Student: The target is glycine cleavage system H protein from Acholeplasmataceae: MKKFHKNHLWIKIEGNTAKVGLTSFKLADIGALNFLDLPEEGTRVLKDEGFGSYESTKTTGTFISPVSGVITKVNKDILDNPSSYDMMASEEAILELSDINLDEVNELLTEEEYEAYLENIEH

The starting nanobody, numbered sequentially, is: EVQLVESGGGLVQPGGSLRLSCVGSGRGFRRYIVGWYRQAPGQEPEFLARITSSGSTAYADSVKGRFTISRDLAKSTVYLQMDYLKPEDTAVYYCNAIRPSSSDSAWGQGTQVTVSS

Modelled complex:
Amino acid sequence: MKKFHKNHLWIKIEGNTAKVGLTSFKLADIGALNFLDLPEEGTRVLKDEGFGSYESTKTTGTFISPVSGVITKVNKDILDNPSSYDMMASEEAILELSDINLDEVNELLTEEEYEAYLENIEH
Amino acid sequence: EVQLVESGGGLVQPGGSLRLSCVGSGRGFRRYIVGWYRQAPGQEPEFLARITSSGSTAYADSVKGRFTISRDLAKSTVYLQMDYLKPEDTAVYYCNAIRPSSSDSAWGQGTQVTVSS
Repeated sequence: MKKFHKNHLWIKIEGNTAKVGLTSFKLADIGALNFLDLPEEGTRVLKDEGFGSYESTKTTGTFISPVSGVITKVNKDILDNPSSYDMMASEEAILELSDINLDEVNELLTEEEYEAYLENIEH
Repeated sequence: EVQLVESGGGLVQPGGSLRLSCVGSGRGFRRYIVGWYRQAPGQEPEFLARITSSGSTAYADSVKGRFTISRDLAKSTVYLQMDYLKPEDTAVYYCNAIRPSSSDSAWGQGTQVTVSS
């Protein structure tokens, strides 16, 4: 099951585990990534709270977690070569979570709701 | 399903200009990220420019200042204005549309641009 956050992260849920990545919209909007700062495996993240940061050619920003859970895997290929994570590679996850709070998933956007949200963003 | 058709390619002298068009059809095309790529024989495709549904643009360093991407939502068309063309710009030019929620994408058939005296 795939869900979306308004901060432009997607989440793919399988049971109580999940993969998290950036949407093609986000990757296109921010430009080429220079750096990602992600927490170590084993770190607990909380829904709607910052957990990491990025720097791109155009801007910097904070990753906001779409759900609460425990980081079990960080995508080291992306950390080692951030520019490879572009709008064509958005299906790649930046991290994986376990022990996710399934009740929080219901508050996330469907794909159609996310795309409708994008239509309402000016500029 | 989104479908794309490129047009506007042709033969042009060095220093000349061309305007490429990418006409999109299908549900939700206005939400898609649209980009231009080019490919010369025996080479990998090169990213040139892209435009999002919000109008944000980005350009490859190799074309910055010479190429301009724009979008006419009413005509479902994305343009690439190419100025000060060089023989090195000779390639097949492709437009690409990417669904903003995923990496699902569509490619056009390509249009040939040849810059030569």

Tutor: Every structure and binding outcome here is computed, not measured.

Student: The first round is P100->R in the binder's CDR3. The proline packs against target F25 and L118 and makes backbone hydrogen bonds with S24 and F25. What happens?

Tutor: It badly underperforms in silico, with no reliable placement on the target. Proline's rigid ring probably shapes the loop for that backbone pairing.

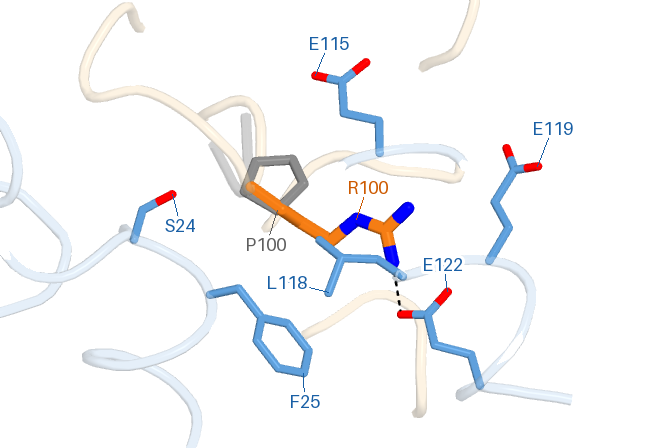
P100->R near target S24, F25 and L118, with the old side chain gray, the new orange and target residues blue. Only one of the repeated predictions is pictured each time, with dashes for its possible hydrogen bonds; the text counts only contacts that most of the models share.

Student: And R99->M? This CDR3 arginine forms salt bridges with target E111 and E115.

Tutor: That is expected to hurt greatly. No convincing complex emerges, presumably because neutral methionine cannot pair with those acidic helix residues.

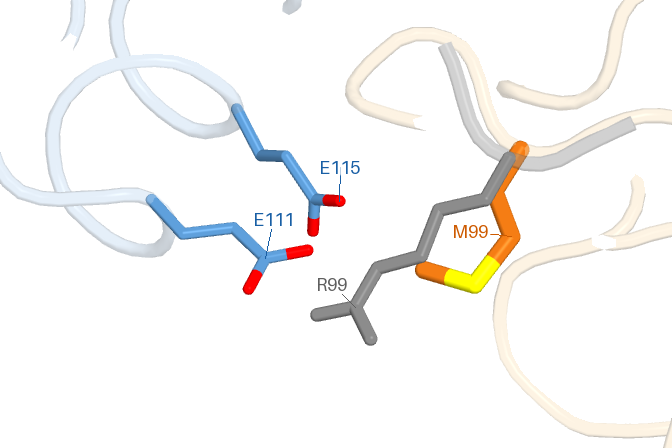
R99->M beside target E111 and E115.

Student: What about R31->Y in CDR1, where arginine pairs with target E112, E115 and E119?

Tutor: It is a poorer predicted binder. Tyrosine rests against E119, but the salt bridges vanish, suggesting that this patch favors positive charge.

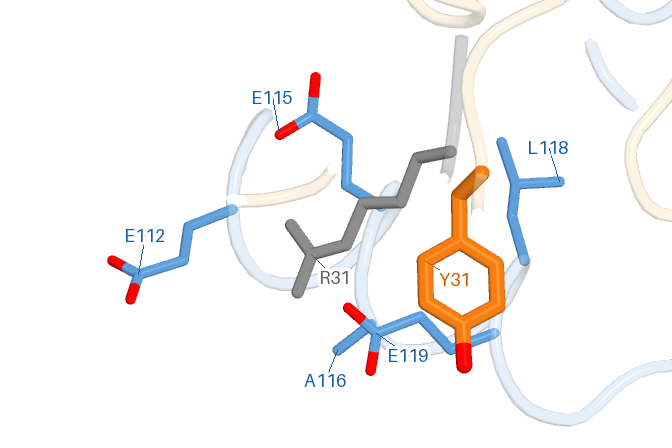
R31->Y near target E112, E115 and E119.

Student: Next come I98->L and S101->R in CDR3. Isoleucine touches target M87 and M88; serine lies against F4 and Y114 and hydrogen-bonds to E111 and E115.

Tutor: The pair is far less likely to bind, by the model, which finds no dependable arrangement. Arginine may crowd serine's niche, but either swap could be responsible.

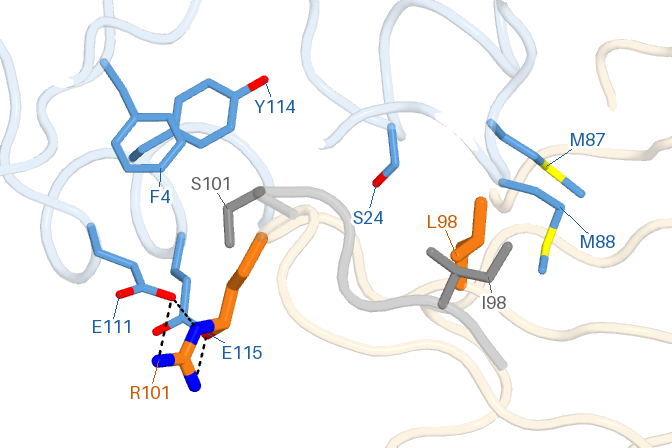
I98->L and S101->R among target F4, M87, M88, E111 and E115.

Student: And I98->E alone, at that same methionine contact?

Tutor: It underperforms severely in silico, again without a trustworthy placement. A carboxylate probably suits neither the greasy methionines nor the acidic surroundings.

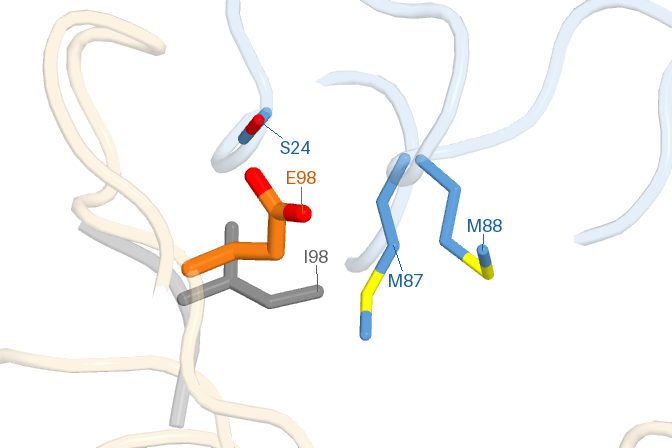
I98->E beside target M87 and M88.

Student: How about T52->I in CDR2 with S105->Q in CDR3? Threonine grazes target F25 and A28; serine has no stable partner.

Tutor: Together they outperform the parent sequence in silico and are carried forward. Isoleucine packs against F25, while glutamine brushes M88. Better nonpolar contact with the aromatic ring is plausible, though this round cannot separate the swaps.

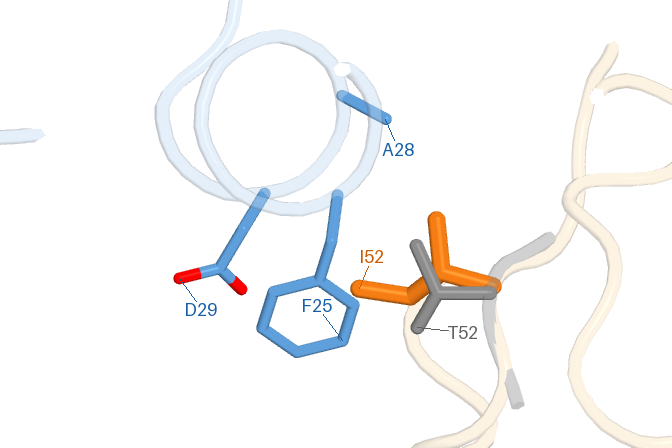
T52->I near target F25, A28 and D29.

Student: Now N96->W and R99->H, both in CDR3. Asparagine skims target M88, and arginine pairs with E111 and E115.

Tutor: These are expected to hurt. Tryptophan reaches M87 and M88, and histidine hydrogen-bonds to E115 and, through backbone, S24. Yet position 99's salt bridges disappear, as does binder R31's to E115, perhaps outweighing the added packing.

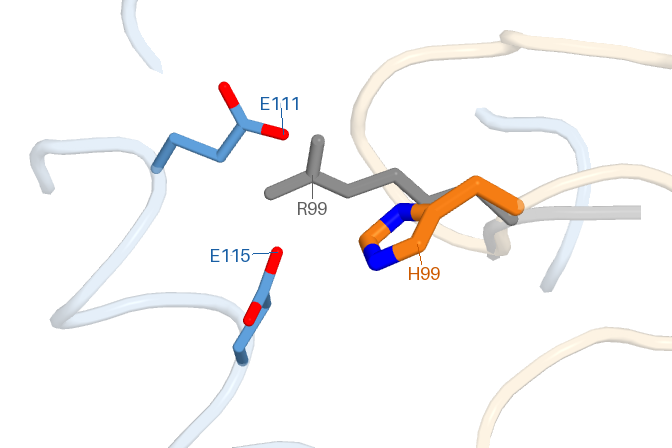
R99->H beside target E111 and E115.

Student: What of I52->P and S53->H in CDR2? Isoleucine sits against target F25, which serine only grazes, along with E122.

Tutor: By the model, this version is less likely to bind. Histidine meets E119, but proline has no lasting contact. Losing the F25 packing or bending the loop could explain it.

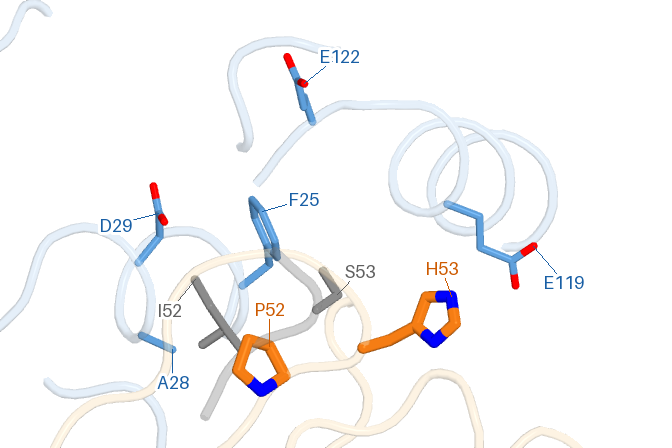
I52->P and S53->H near target F25, E119 and E122.

Student: And S102->G? This CDR3 serine makes backbone hydrogen bonds with target S24 and S90.

Tutor: It is a better predicted binder and becomes the parent sequence. Glycine only brushes S24, S90 and E91. Binder S103 gains a hydrogen bond to target E111, while binder S101 loses touch with Y114 and E115. The contacts alone don't explain the gain; glycine may let the loop settle with less strain.

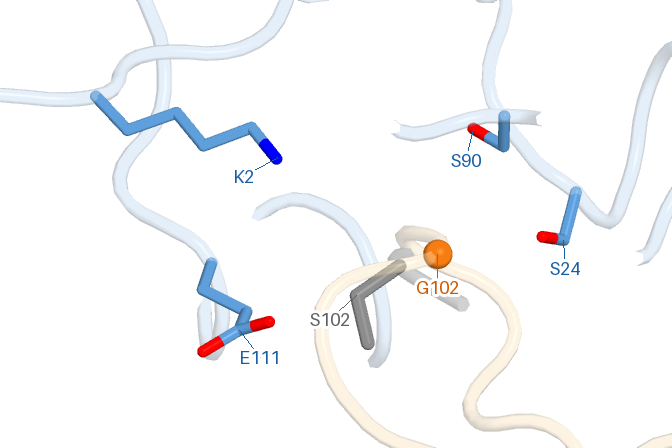
S102->G near target S24, S90 and E111.

Student: Next are S53->N and R99->I. Serine now hydrogen-bonds to target E122, and arginine pairs with E111, E112 and E115.

Tutor: They fall far short of the parent sequence in silico. Both new residues make only glancing contact, without the hydrogen bond or salt bridges. The lost charge is a likely contributor, given R99->M.

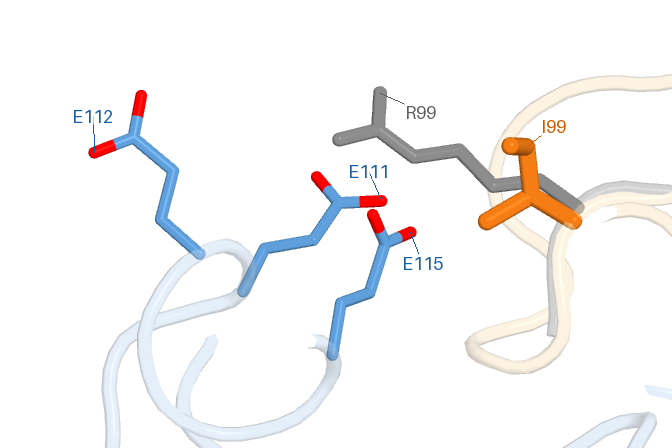
R99->I near target E111, E112 and E115.

Student: What about R99->N, at those same glutamates, with S103->T, where the CDR3 serine hydrogen-bonds to target E111?

Tutor: The result is a much poorer predicted binder. Threonine keeps that bond and adds packing, while asparagine hydrogen-bonds to E111 and E115. Neutral hydrogen bonds seem a weak substitute for salt bridges, though threonine's share is unknown.

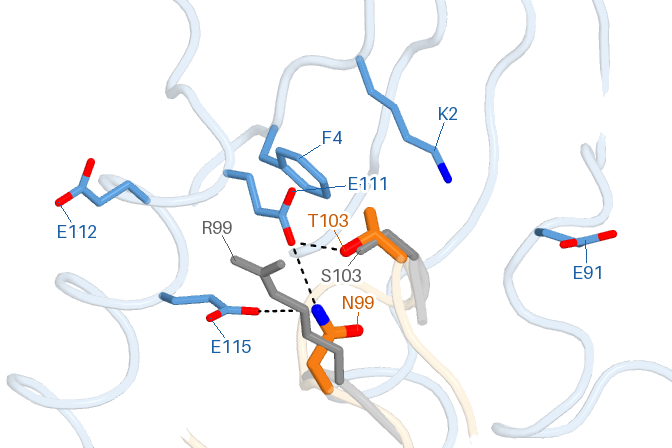
R99->N and S103->T near target E111, E112 and E115.

Student: Then R50->F in CDR2, with S101->M? Arginine touches target A28 and M87 and hydrogen-bonds to A28's backbone, close to positively charged K58. Serine contacts F4 and hydrogen-bonds to E111.

Tutor: The combination is expected to hurt substantially. Phenylalanine keeps the packing and removes the like charge, and methionine adds contact with Y114 and E115. But neither retains its hydrogen bond, which may matter more.

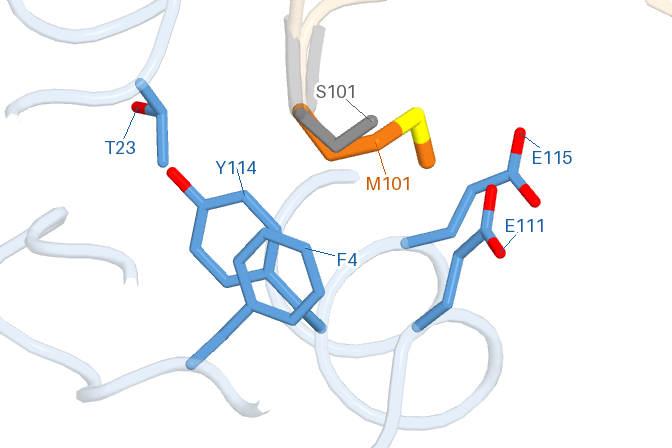
S101->M among target F4, E111, Y114 and E115.

Student: And I33->F in CDR1 with R99->H? Isoleucine rests on target S24 and A28; arginine holds the glutamates.

Tutor: Binding is much less likely, by the model. Phenylalanine touches F25, A28 and M87, while binder R50 loses its hydrogen bond to A28, possibly through crowding. Histidine hydrogen-bonds to E111 and E115 but again forms no salt bridge.

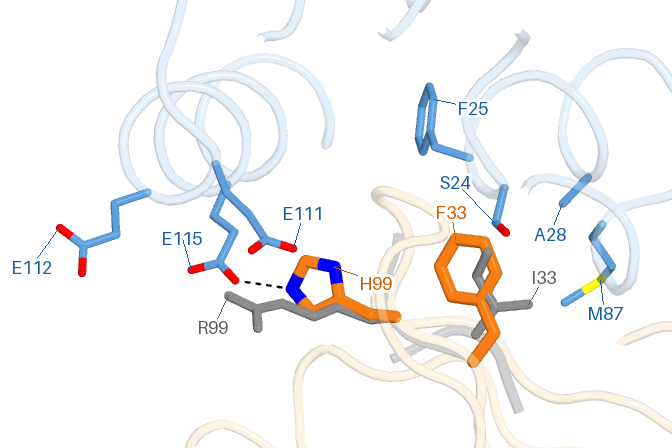
I33->F and R99->H near target F25, A28, M87, E111 and E115.

Student: What about reverting with Q105->S? Glutamine now hydrogen-bonds to the backbone of target M88.

Tutor: It performs about equally in silico, so the parent sequence stays. Serine has no steady partner, making that bond look dispensable and hinting that T52->I drove the earlier gain.

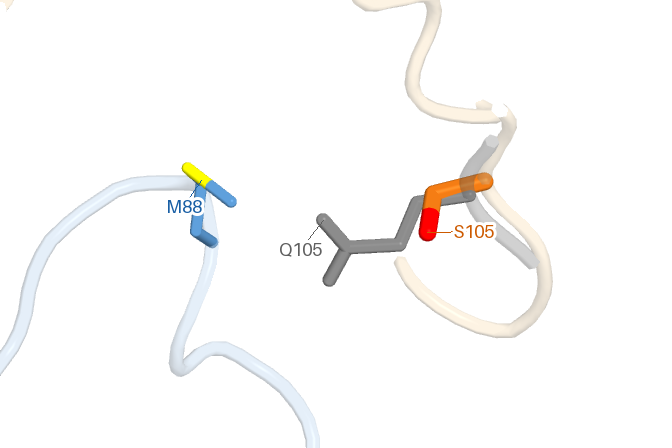
Q105->S beside target M88.

Student: Now S54->V in CDR2 with G102->R? Serine lies against target E122, and glycine skims S24, S90 and E91.

Tutor: It is a far poorer predicted binder. Valine hardly reaches E122. Arginine gains a salt bridge to E111 and a backbone hydrogen bond to S24, but binder S103 loses its bond to E111 and binder R99 its packing there. The newcomer may displace useful neighbors, though valine could contribute.

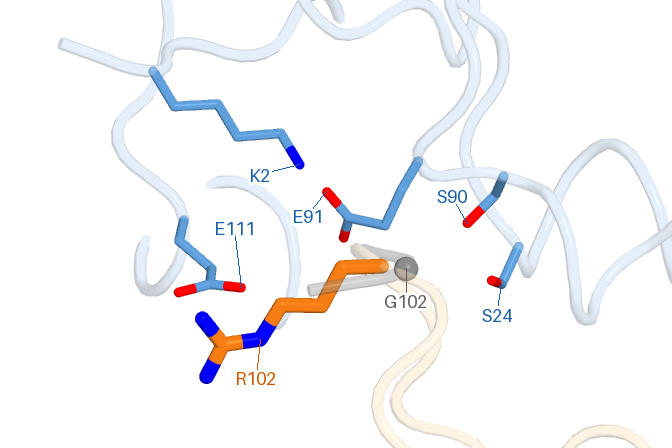
G102->R near target S24, S90, E91 and E111.

Student: And R27->H in CDR1, where arginine has no stable target contact?

Tutor: Predicted binding is essentially unchanged, and the swap is not kept. Histidine finds no steady partner either, so this position probably lies outside the interface.

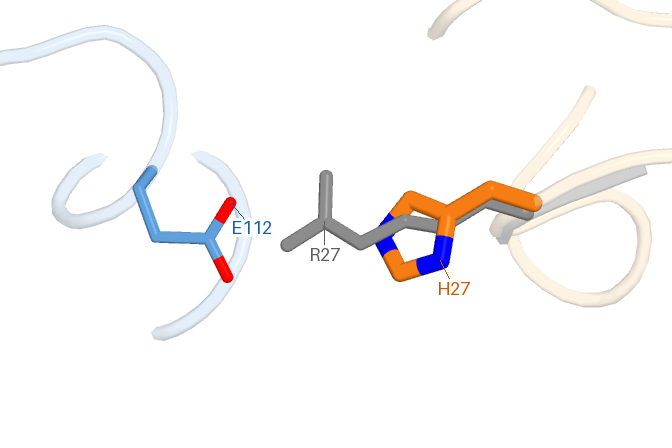
R27->H with target E112.

Student: Which design comes out best overall?

Tutor: The one carrying T52->I, S102->G and S105->Q. It far outperforms the start in silico, with a moderately confident interface: EVQLVESGGGLVQPGGSLRLSCVGSGRGFRRYIVGWYRQAPGQEPEFLARIISSGSTAYADSVKGRFTISRDLAKSTVYLQMDYLKPEDTAVYYCNAIRPSGSDQAWGQGTQVTVSS

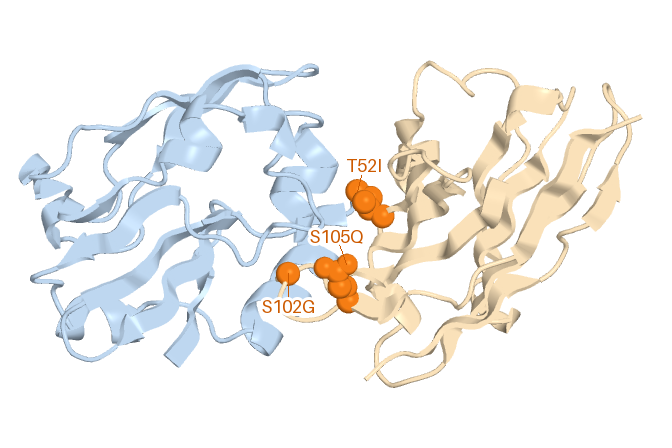
The final complex, with the target pale blue, the binder pale orange and side chains differing from the start as orange spheres.

Student: So what does this target want from a binder?

Tutor: The predictions favor arginines at binder positions 31 and 99, facing the target's acidic helix from E111 to E119. They favor proline at 100 for backbone pairing with target S24 and F25, nonpolar isoleucine at 98 against M87 and M88, and glycine at 102. Isoleucine at 52 also looks useful, though its F25 packing is not steady in the final model.

Less certainly, since they change only in paired swaps, the predictions favor keeping binder I33 and R50 against target A28, and small polar serines at 53, 54, 101 and 103. Positions 27 and 105 appear tolerant. Avoid neutralizing R31 or R99, replacing P100 with arginine or putting an acid at 98, and be wary of bulk at 101 and 102, where extra contacts accompany poorer predicted binding.